Substitutions in a minibinder against a Mycobacteroides abscessus integrase

The target was a tyrosine-type recombinase/integrase from Mycobacteroides abscessus.

Target sequence: MTDEELGRILRVRMWKRTRAMALLATLQGLRVHEIAKVKGEHFDLIARTMIVRGKGNVTKVLPLHPLVVEIAYQMPRKGHWFPSKNGGHVRRESVSHTLGQVFTRAGVQGAGHRLRHWYCTALLEAGVDLRTTQELARHASIQSTQIYTQVKNERRAEGIERLQLPIGRAPIPSLILTDGDAA

Starting binder sequence: MYTDEELEQIIKNFTVDPKKYFPNKIDQIAFLTMLEAEIDYNDKLSKEEKKELLAKVDEELEEVLQ

Backbone model:
């Protein structure tokens, strides 16, 4: 996905929760089933980290992009960010559908995996090394308790902070929203 | 660019070919990086199937980096 296509997507008028879904995919690299499960308790806004629970009970710790920190201050500190009317959280299919509607309104072909592809490409283009990019995309294949260091966490945080959305200086509507969003 | 259905077929058929979808190396590396993550979190694959697929992804990544 090109920067121009992403810029069109991000400028679509959308609810705050929809924009949070899009930014989690774009700036944190989350999949739709991971986005659906996001809770306020998953965030440590002092440390600027989040936990992500993948399939098979795998838990990853990700550094937060500054814009995602800003969104997190506007979202529930406890409980699901994306609650279902039937209890629990929305289904991953609802996240997929919601993001697909944003793509359609932007006139951009594709869906949520294109946001994650941009995430990886943007990290590499920003000069983030391949190993750090793989870790940010949650490739756990190269993890050892003996070599796990704070340097890796600092490089991951520095890497993700290099991401710049291709929207220029125009404000992102969700960052200036006032009172709560309608469902 | 590839669809979600194509991604499923890549995983199902063990056909890892980044050059089919992307002419430039950065997009190929990004594709392989995404594919590693999709395989790692795939709950329909056995541990042995994941190991085999990840080995193929690593081979392709080494080739792209040459």
């Amino acid at each position: 996905m090109t920067d121009e296509e992403l810029g069109r997507i991000l400028r679509v008028r959308m609810w705050k929760r929809t924009r949070a879904m899009a930014l989690l995919a774009t700036l944190q690299g989350l999949r739709v089933h991971e986005i659906a499960k996001v809770k306020g308790e998953h965030f440590d806004l002092i440390a600027r980290t989040m936990i992500v629970r993948g399939k098979g009970n795998v838990t990853k710790v990700l550094p937060l992009h500054p814009l995602v920190v800003e969104i997190a201050y506007q979202m529930p500190r406890k409980g699901h960010w994306f609650p279902s009317k039937n209890g629990g959280h929305v289904r991953r299919e609802s996240v997929s559908h919601t993001l697909g509607q944003v793509f359609t309104r932007a006139g951009v072909q594709g869906a949520g995996h294109r946001l994650r592809h941009w995430y990886c490409t943007a990290l590499l283009e920003a000069g983030v090394d391949l190993r750090t990019t793989q870790e940010l995309a949650r490739h756990a294949s190269i993890q050892s308790t003996q070599i796990y260091t704070q340097v890796k966490n600092e490089r991951r945080a520095e890497g993700i902070e290099r991401l710049q959305l291709p929207i220029g200086r125009a404000p992102i509507p969700s960052l200036i929203l006032t009172d709560g969003d309608a469902a | 660019m590839y669809t979600d259905e194509e991604l499923e077929q890549i995983i199902k058929n063990f056909t890892v070919d980044p050059k089919k979808y992307f002419p430039n190396k950065i997009d190929q590396i990004a594709f392989l990086t995404m594919l590693e993550a999709e395989i790692d979190y795939n709950d329909k694959l056995s541990k042995e199937e994941k190991k085999e697929l990840l080995a193929k992804v690593d081979e392709e990544l080494e080739e792209v980096l040459q």

All structures and binding effects described here were computed, not measured.

1. With Y2->I, in the binder's N-terminal loop, the design was predicted to bind much more tightly and became the current lead. The starting design had no reliably modelled binding mode, whereas the mutant docked with the backbone of I2 hydrogen-bonded to target H113. A backbone bond does not explain the preference for isoleucine over tyrosine.

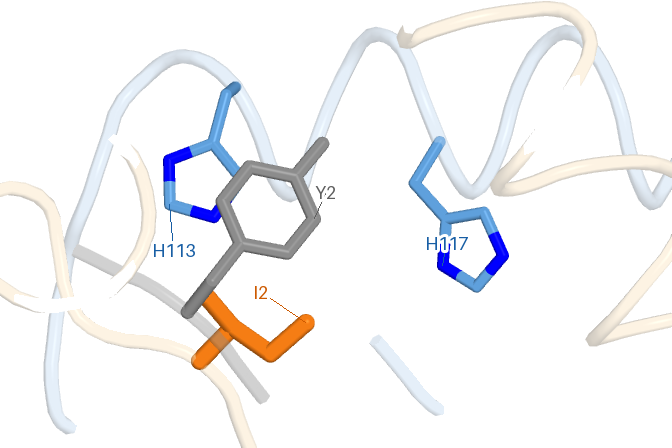
Y2->I near target H113 and H117, with the old side chain gray, the new one orange and target residues blue. Each close-up shows one of several predicted models, with close polar atoms joined by dashes; the text goes by what most predictions agree on, which may be fewer bonds.

2. E38->M + L61->F, in helices 2 and 3, was predicted to bind much more weakly and was dropped. E38 had formed salt bridges with target R31 and R116, while L61 only grazed target L130 and Q134. The mutant could not be docked reliably. Methionine cannot pair with arginine's charge, a likely cost, though the bulkier F61 may have contributed.

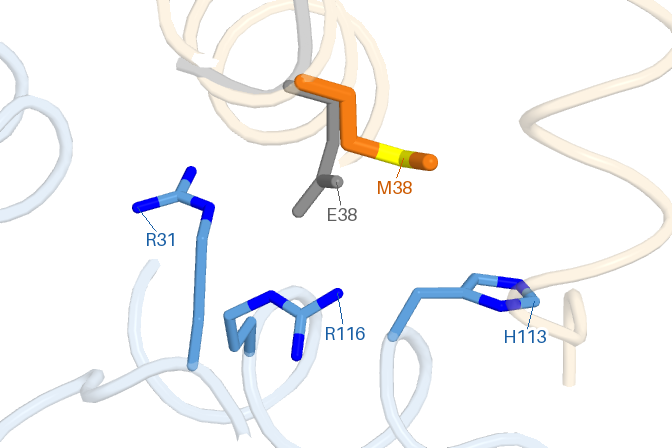
E38->M with target R31, H113 and R116, the mutant superimposed on the earlier design's pose.

3. Much weaker binding was predicted for A30->V + Y41->F, both in helix 2, and neither was kept. A30 had rested against target C120 and T121. Y41 had packed on target R31 and hydrogen-bonded to target E34 and the backbone of R138. The mutant's placement was uncertain; crowding by valine, loss of the tyrosine hydroxyl or both could have been responsible.

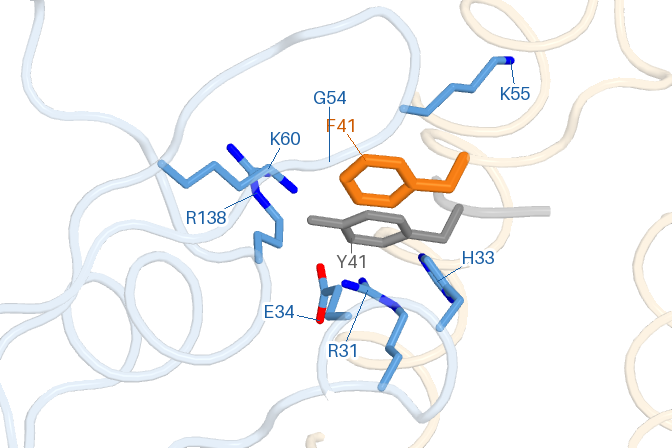
Y41->F among target residues including R31, E34, K60 and R138.

4. E38->Y alone was predicted to bind much more weakly than the current lead, which stayed in place. The salt bridges to target R31 and R116 gave way to a complex with no dependable pose. As with methionine, a neutral side chain seemed a poor replacement for a carboxylate facing arginines.

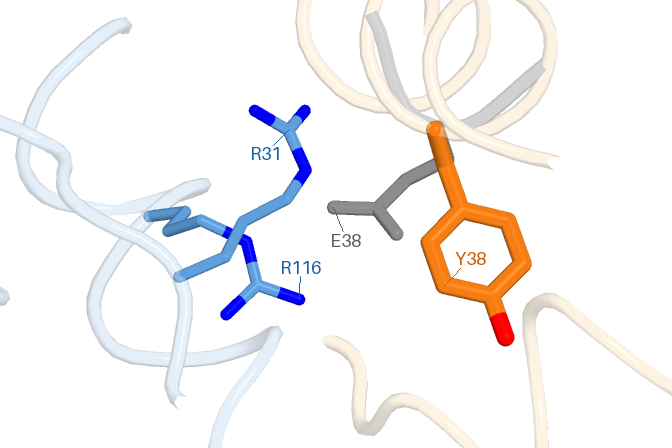
E38->Y with target R31 and R116, the mutant superimposed on the earlier design's pose.

5. The mutant D17->E + M34->F was predicted to bind more weakly and was set aside. Loop position 17 made no lasting target contact in either form, and F34, in helix 2, packed on target H113, R116 and H117 as methionine had. Elsewhere, binder L7 lost its contact with target H113, and binder D27 its hydrogen bond to target T121. The rigid ring may have displaced these neighbors, although it was not tested alone.

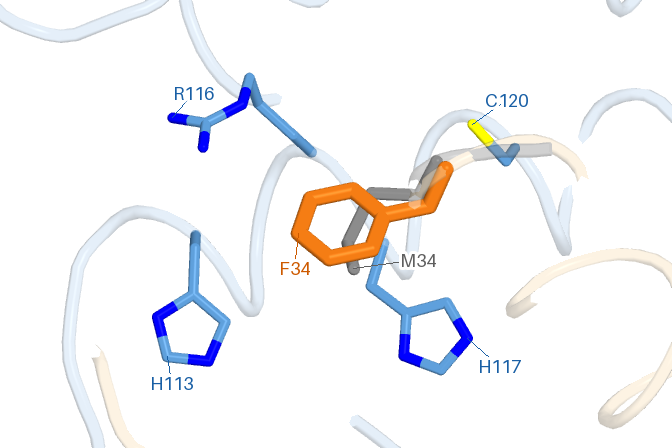
M34->F beside target H113, R116, H117 and C120.

6. Tighter binding was predicted for T33->I + E36->L, in helix 2, and this mutant became the current lead. T33 had packed on target C120, T133 and Q134; I33 kept the last two and exchanged C120 for L130. L36 still packed on target R138 but gave up glutamate's salt bridge to it and hydrogen bond to Q134. Better nonpolar packing may have outweighed those losses, though the two contributions could not be separated.

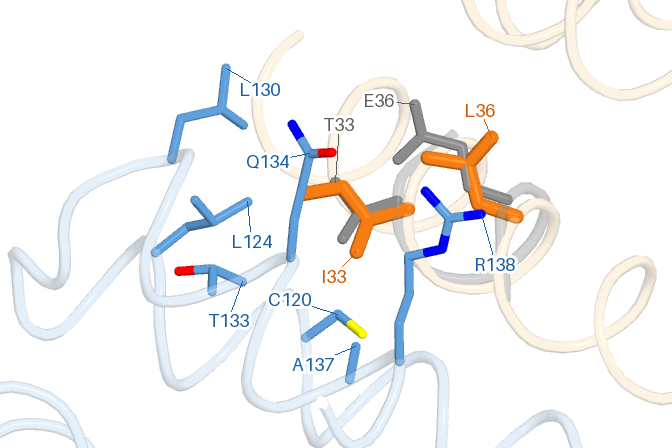
T33->I + E36->L with target residues including L130, T133, Q134 and R138.

7. A37->I + D40->Y, also in helix 2, was predicted to bind much more weakly and was discarded. Both original residues had engaged target R138, A37 by packing and D40 through a salt bridge. No convincing complex emerged for the mutant, which removed that charge and added bulk at both positions.

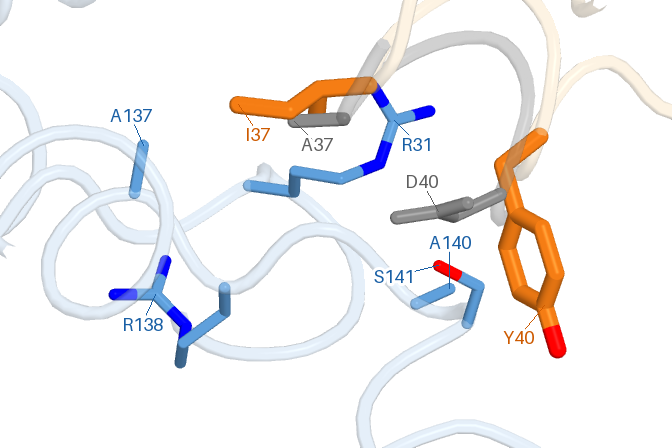
A37->I + D40->Y near target R31, A137 and R138.

8. A30->G gave a mutant predicted to bind more tightly, and it took over as the current lead. Where alanine had packed on target C120 and T121, glycine only brushed these residues, H117 and L124. Binder I26 lost its packing on target L124, and binder D27 lost its packing on H117 and hydrogen bond to T121. These contacts did not explain the gain, which came despite glycine's usual cost to helix stability; removing the methyl group may have eased a tight fit.

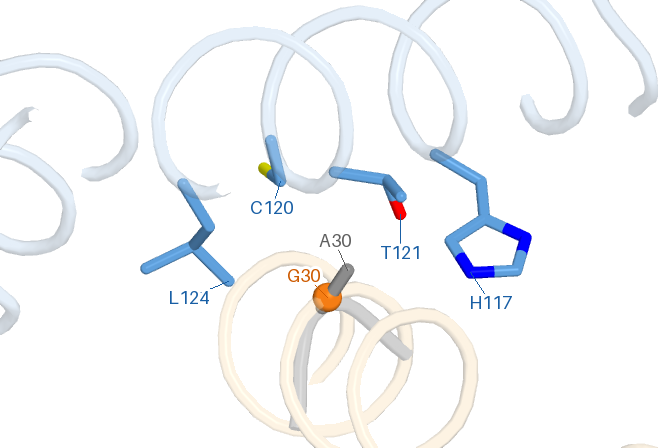
A30->G facing target H117, C120, T121 and L124.

9. For L36->I + L65->M, in helices 2 and 3, the prediction was weaker binding, so the current lead stood. L36 by then packed on target Q134 and R138, whereas I36 reached only R138. M65 packed on target L130, which leucine had hardly reached, and binder I26 regained target L124. The added contacts evidently did not compensate, perhaps because the beta-branched isoleucine fitted position 36 less well.

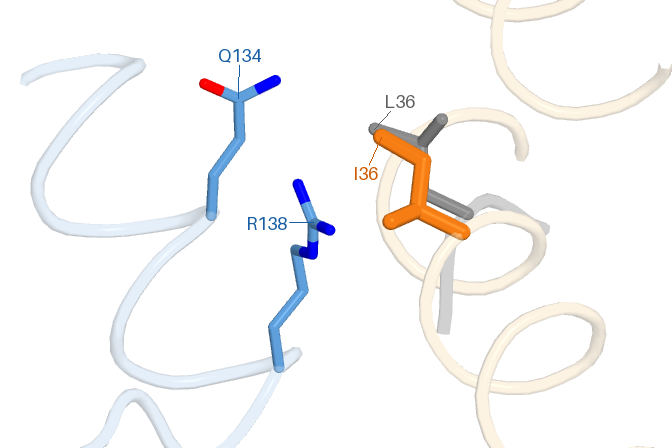
L36->I beside target Q134 and R138.

10. I26->T + I29->M, early in helix 2, was predicted to bind more tightly and became the current lead. I26 had lain against target E125, while T26 packed on target L124. Position 29 touched L124 both before and after. Moving a hydrophobic group away from an acid and gathering both side chains around a leucine may have helped, but neither substitution was isolated.

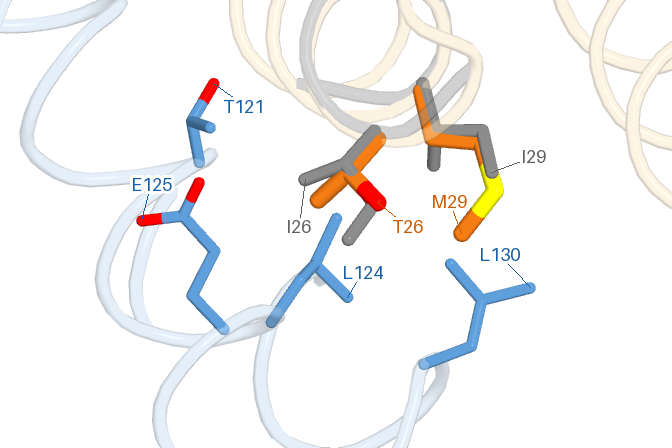
I26->T + I29->M with target T121, L124, E125 and L130.

11. On its own, D40->L was predicted to bind much more weakly and was not retained. The salt bridge to target R138 disappeared, and leucine packed on target S144 instead. This suggested that nonpolar contact could not replace the charge pairing at position 40.

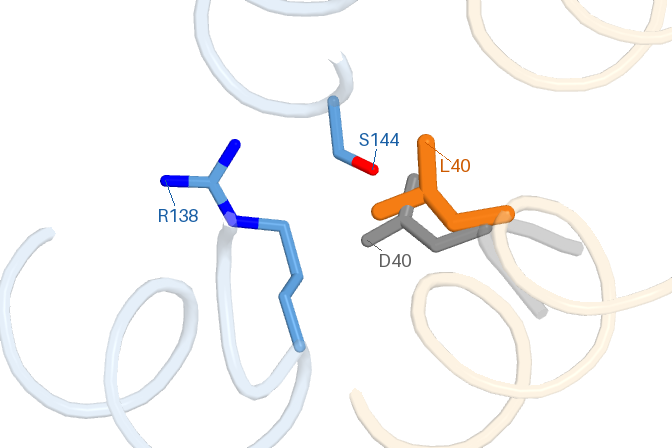
D40->L with target R138 and S144, the old binder superimposed on the new pose.

12. The pair F31->L + D40->N, in helix 2, was predicted to bind much more weakly, leaving the current lead unchanged. F31 had packed on target H117 and hydrogen-bonded to it through the backbone, and D40 had paired with target R138. The mutant had no trustworthy pose. Asparagine kept aspartate's shape without its charge, and leucine lacked the aromatic ring; either loss could have mattered.

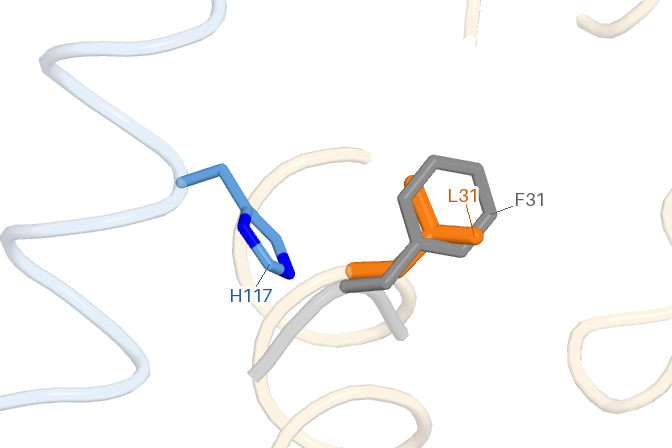
F31->L next to target H117.

13. L36->Q + E38->N led to much weaker predicted binding and was rejected. Q36 hydrogen-bonded to target Q134 in place of leucine's packing on Q134 and R138, and N38 reduced the salt bridge with target R116 to a hydrogen bond. Binder T26 gained a contact with target E125, but binder D4 left target A111 and binder Y41 lost a hydrogen bond to target K60. The result again fitted a need for charge at position 38, though Q36 may have shared the cost.

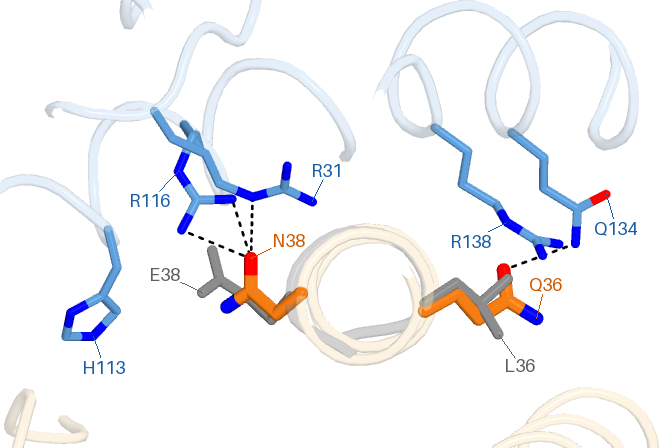
L36->Q + E38->N with target R31, H113, R116, Q134 and R138.

14. The single substitution F31->H was predicted to bind much more weakly and was not carried forward. Phenylalanine had packed on target H117, but the mutant could not be placed with confidence. A smaller, more polar ring was apparently insufficient.

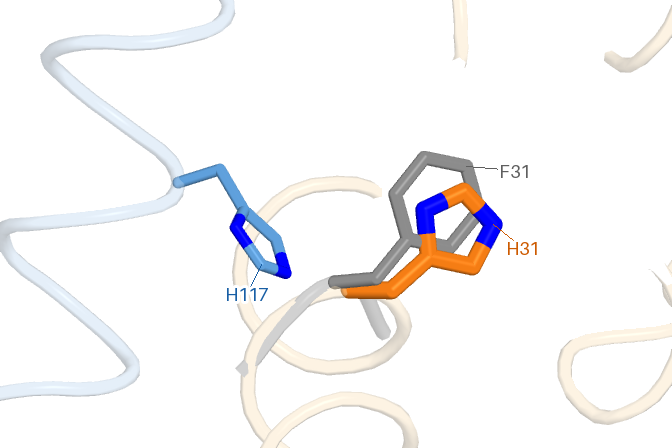
F31->H next to target H117.

15. Binding was predicted to be much weaker with F31->S, and the current lead remained. The mutant had no well-defined binding mode. Serine could in principle make the same backbone hydrogen bond to target H117, so the outcome pointed to the phenyl ring, whether for target packing or for the binder's own fold.

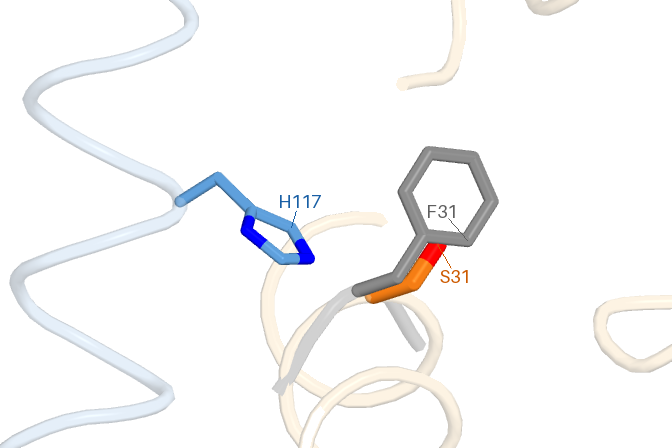
F31->S next to target H117.

The best design was mutant 10, carrying Y2->I + I26->T + I29->M + A30->G + T33->I + E36->L. It had a confidently modelled interface and was predicted to bind much more tightly than the starting design.

Final binder sequence: MITDEELEQIIKNFTVDPKKYFPNKTDQMGFLIMLLAEIDYNDKLSKEEKKELLAKVDEELEEVLQ

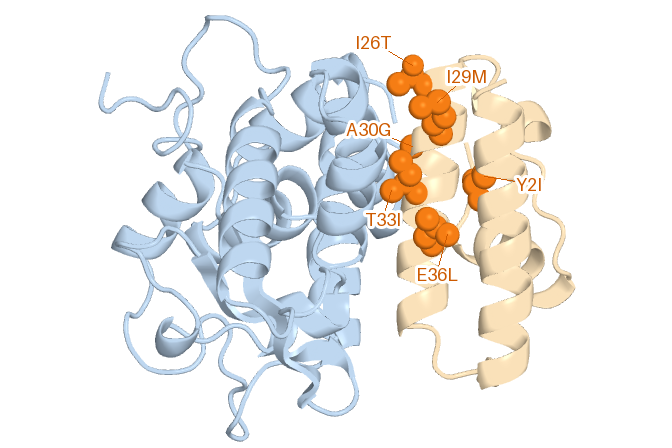
The final complex, with the target pale blue, the binder pale orange and side chains that differ from the start as orange spheres.

Overall, the predictions favored a binder that laid helix 2 across the target's helices, combining nonpolar packing with charge pairs. The clearest preferences were acidic E38 and D40, opposite target R116 and R138, and F31 against target H117. Isoleucine was strongly favored over tyrosine at position 2, near target H113, and glycine over alanine at position 30. With less certainty, since they were tested only in pairs, the predictions favored T26 and M29 at target L124, nonpolar I33 and L36 along target L130, T133, Q134 and R138, flexible M34 among target H113, R116 and H117, a small A37, and Y41 with its hydroxyl near target K60 and the R138 backbone. They argued against neutralizing position 38 or 40, replacing F31 with a smaller or more polar residue and, more tentatively, adding bulk at positions 30, 34 or 37.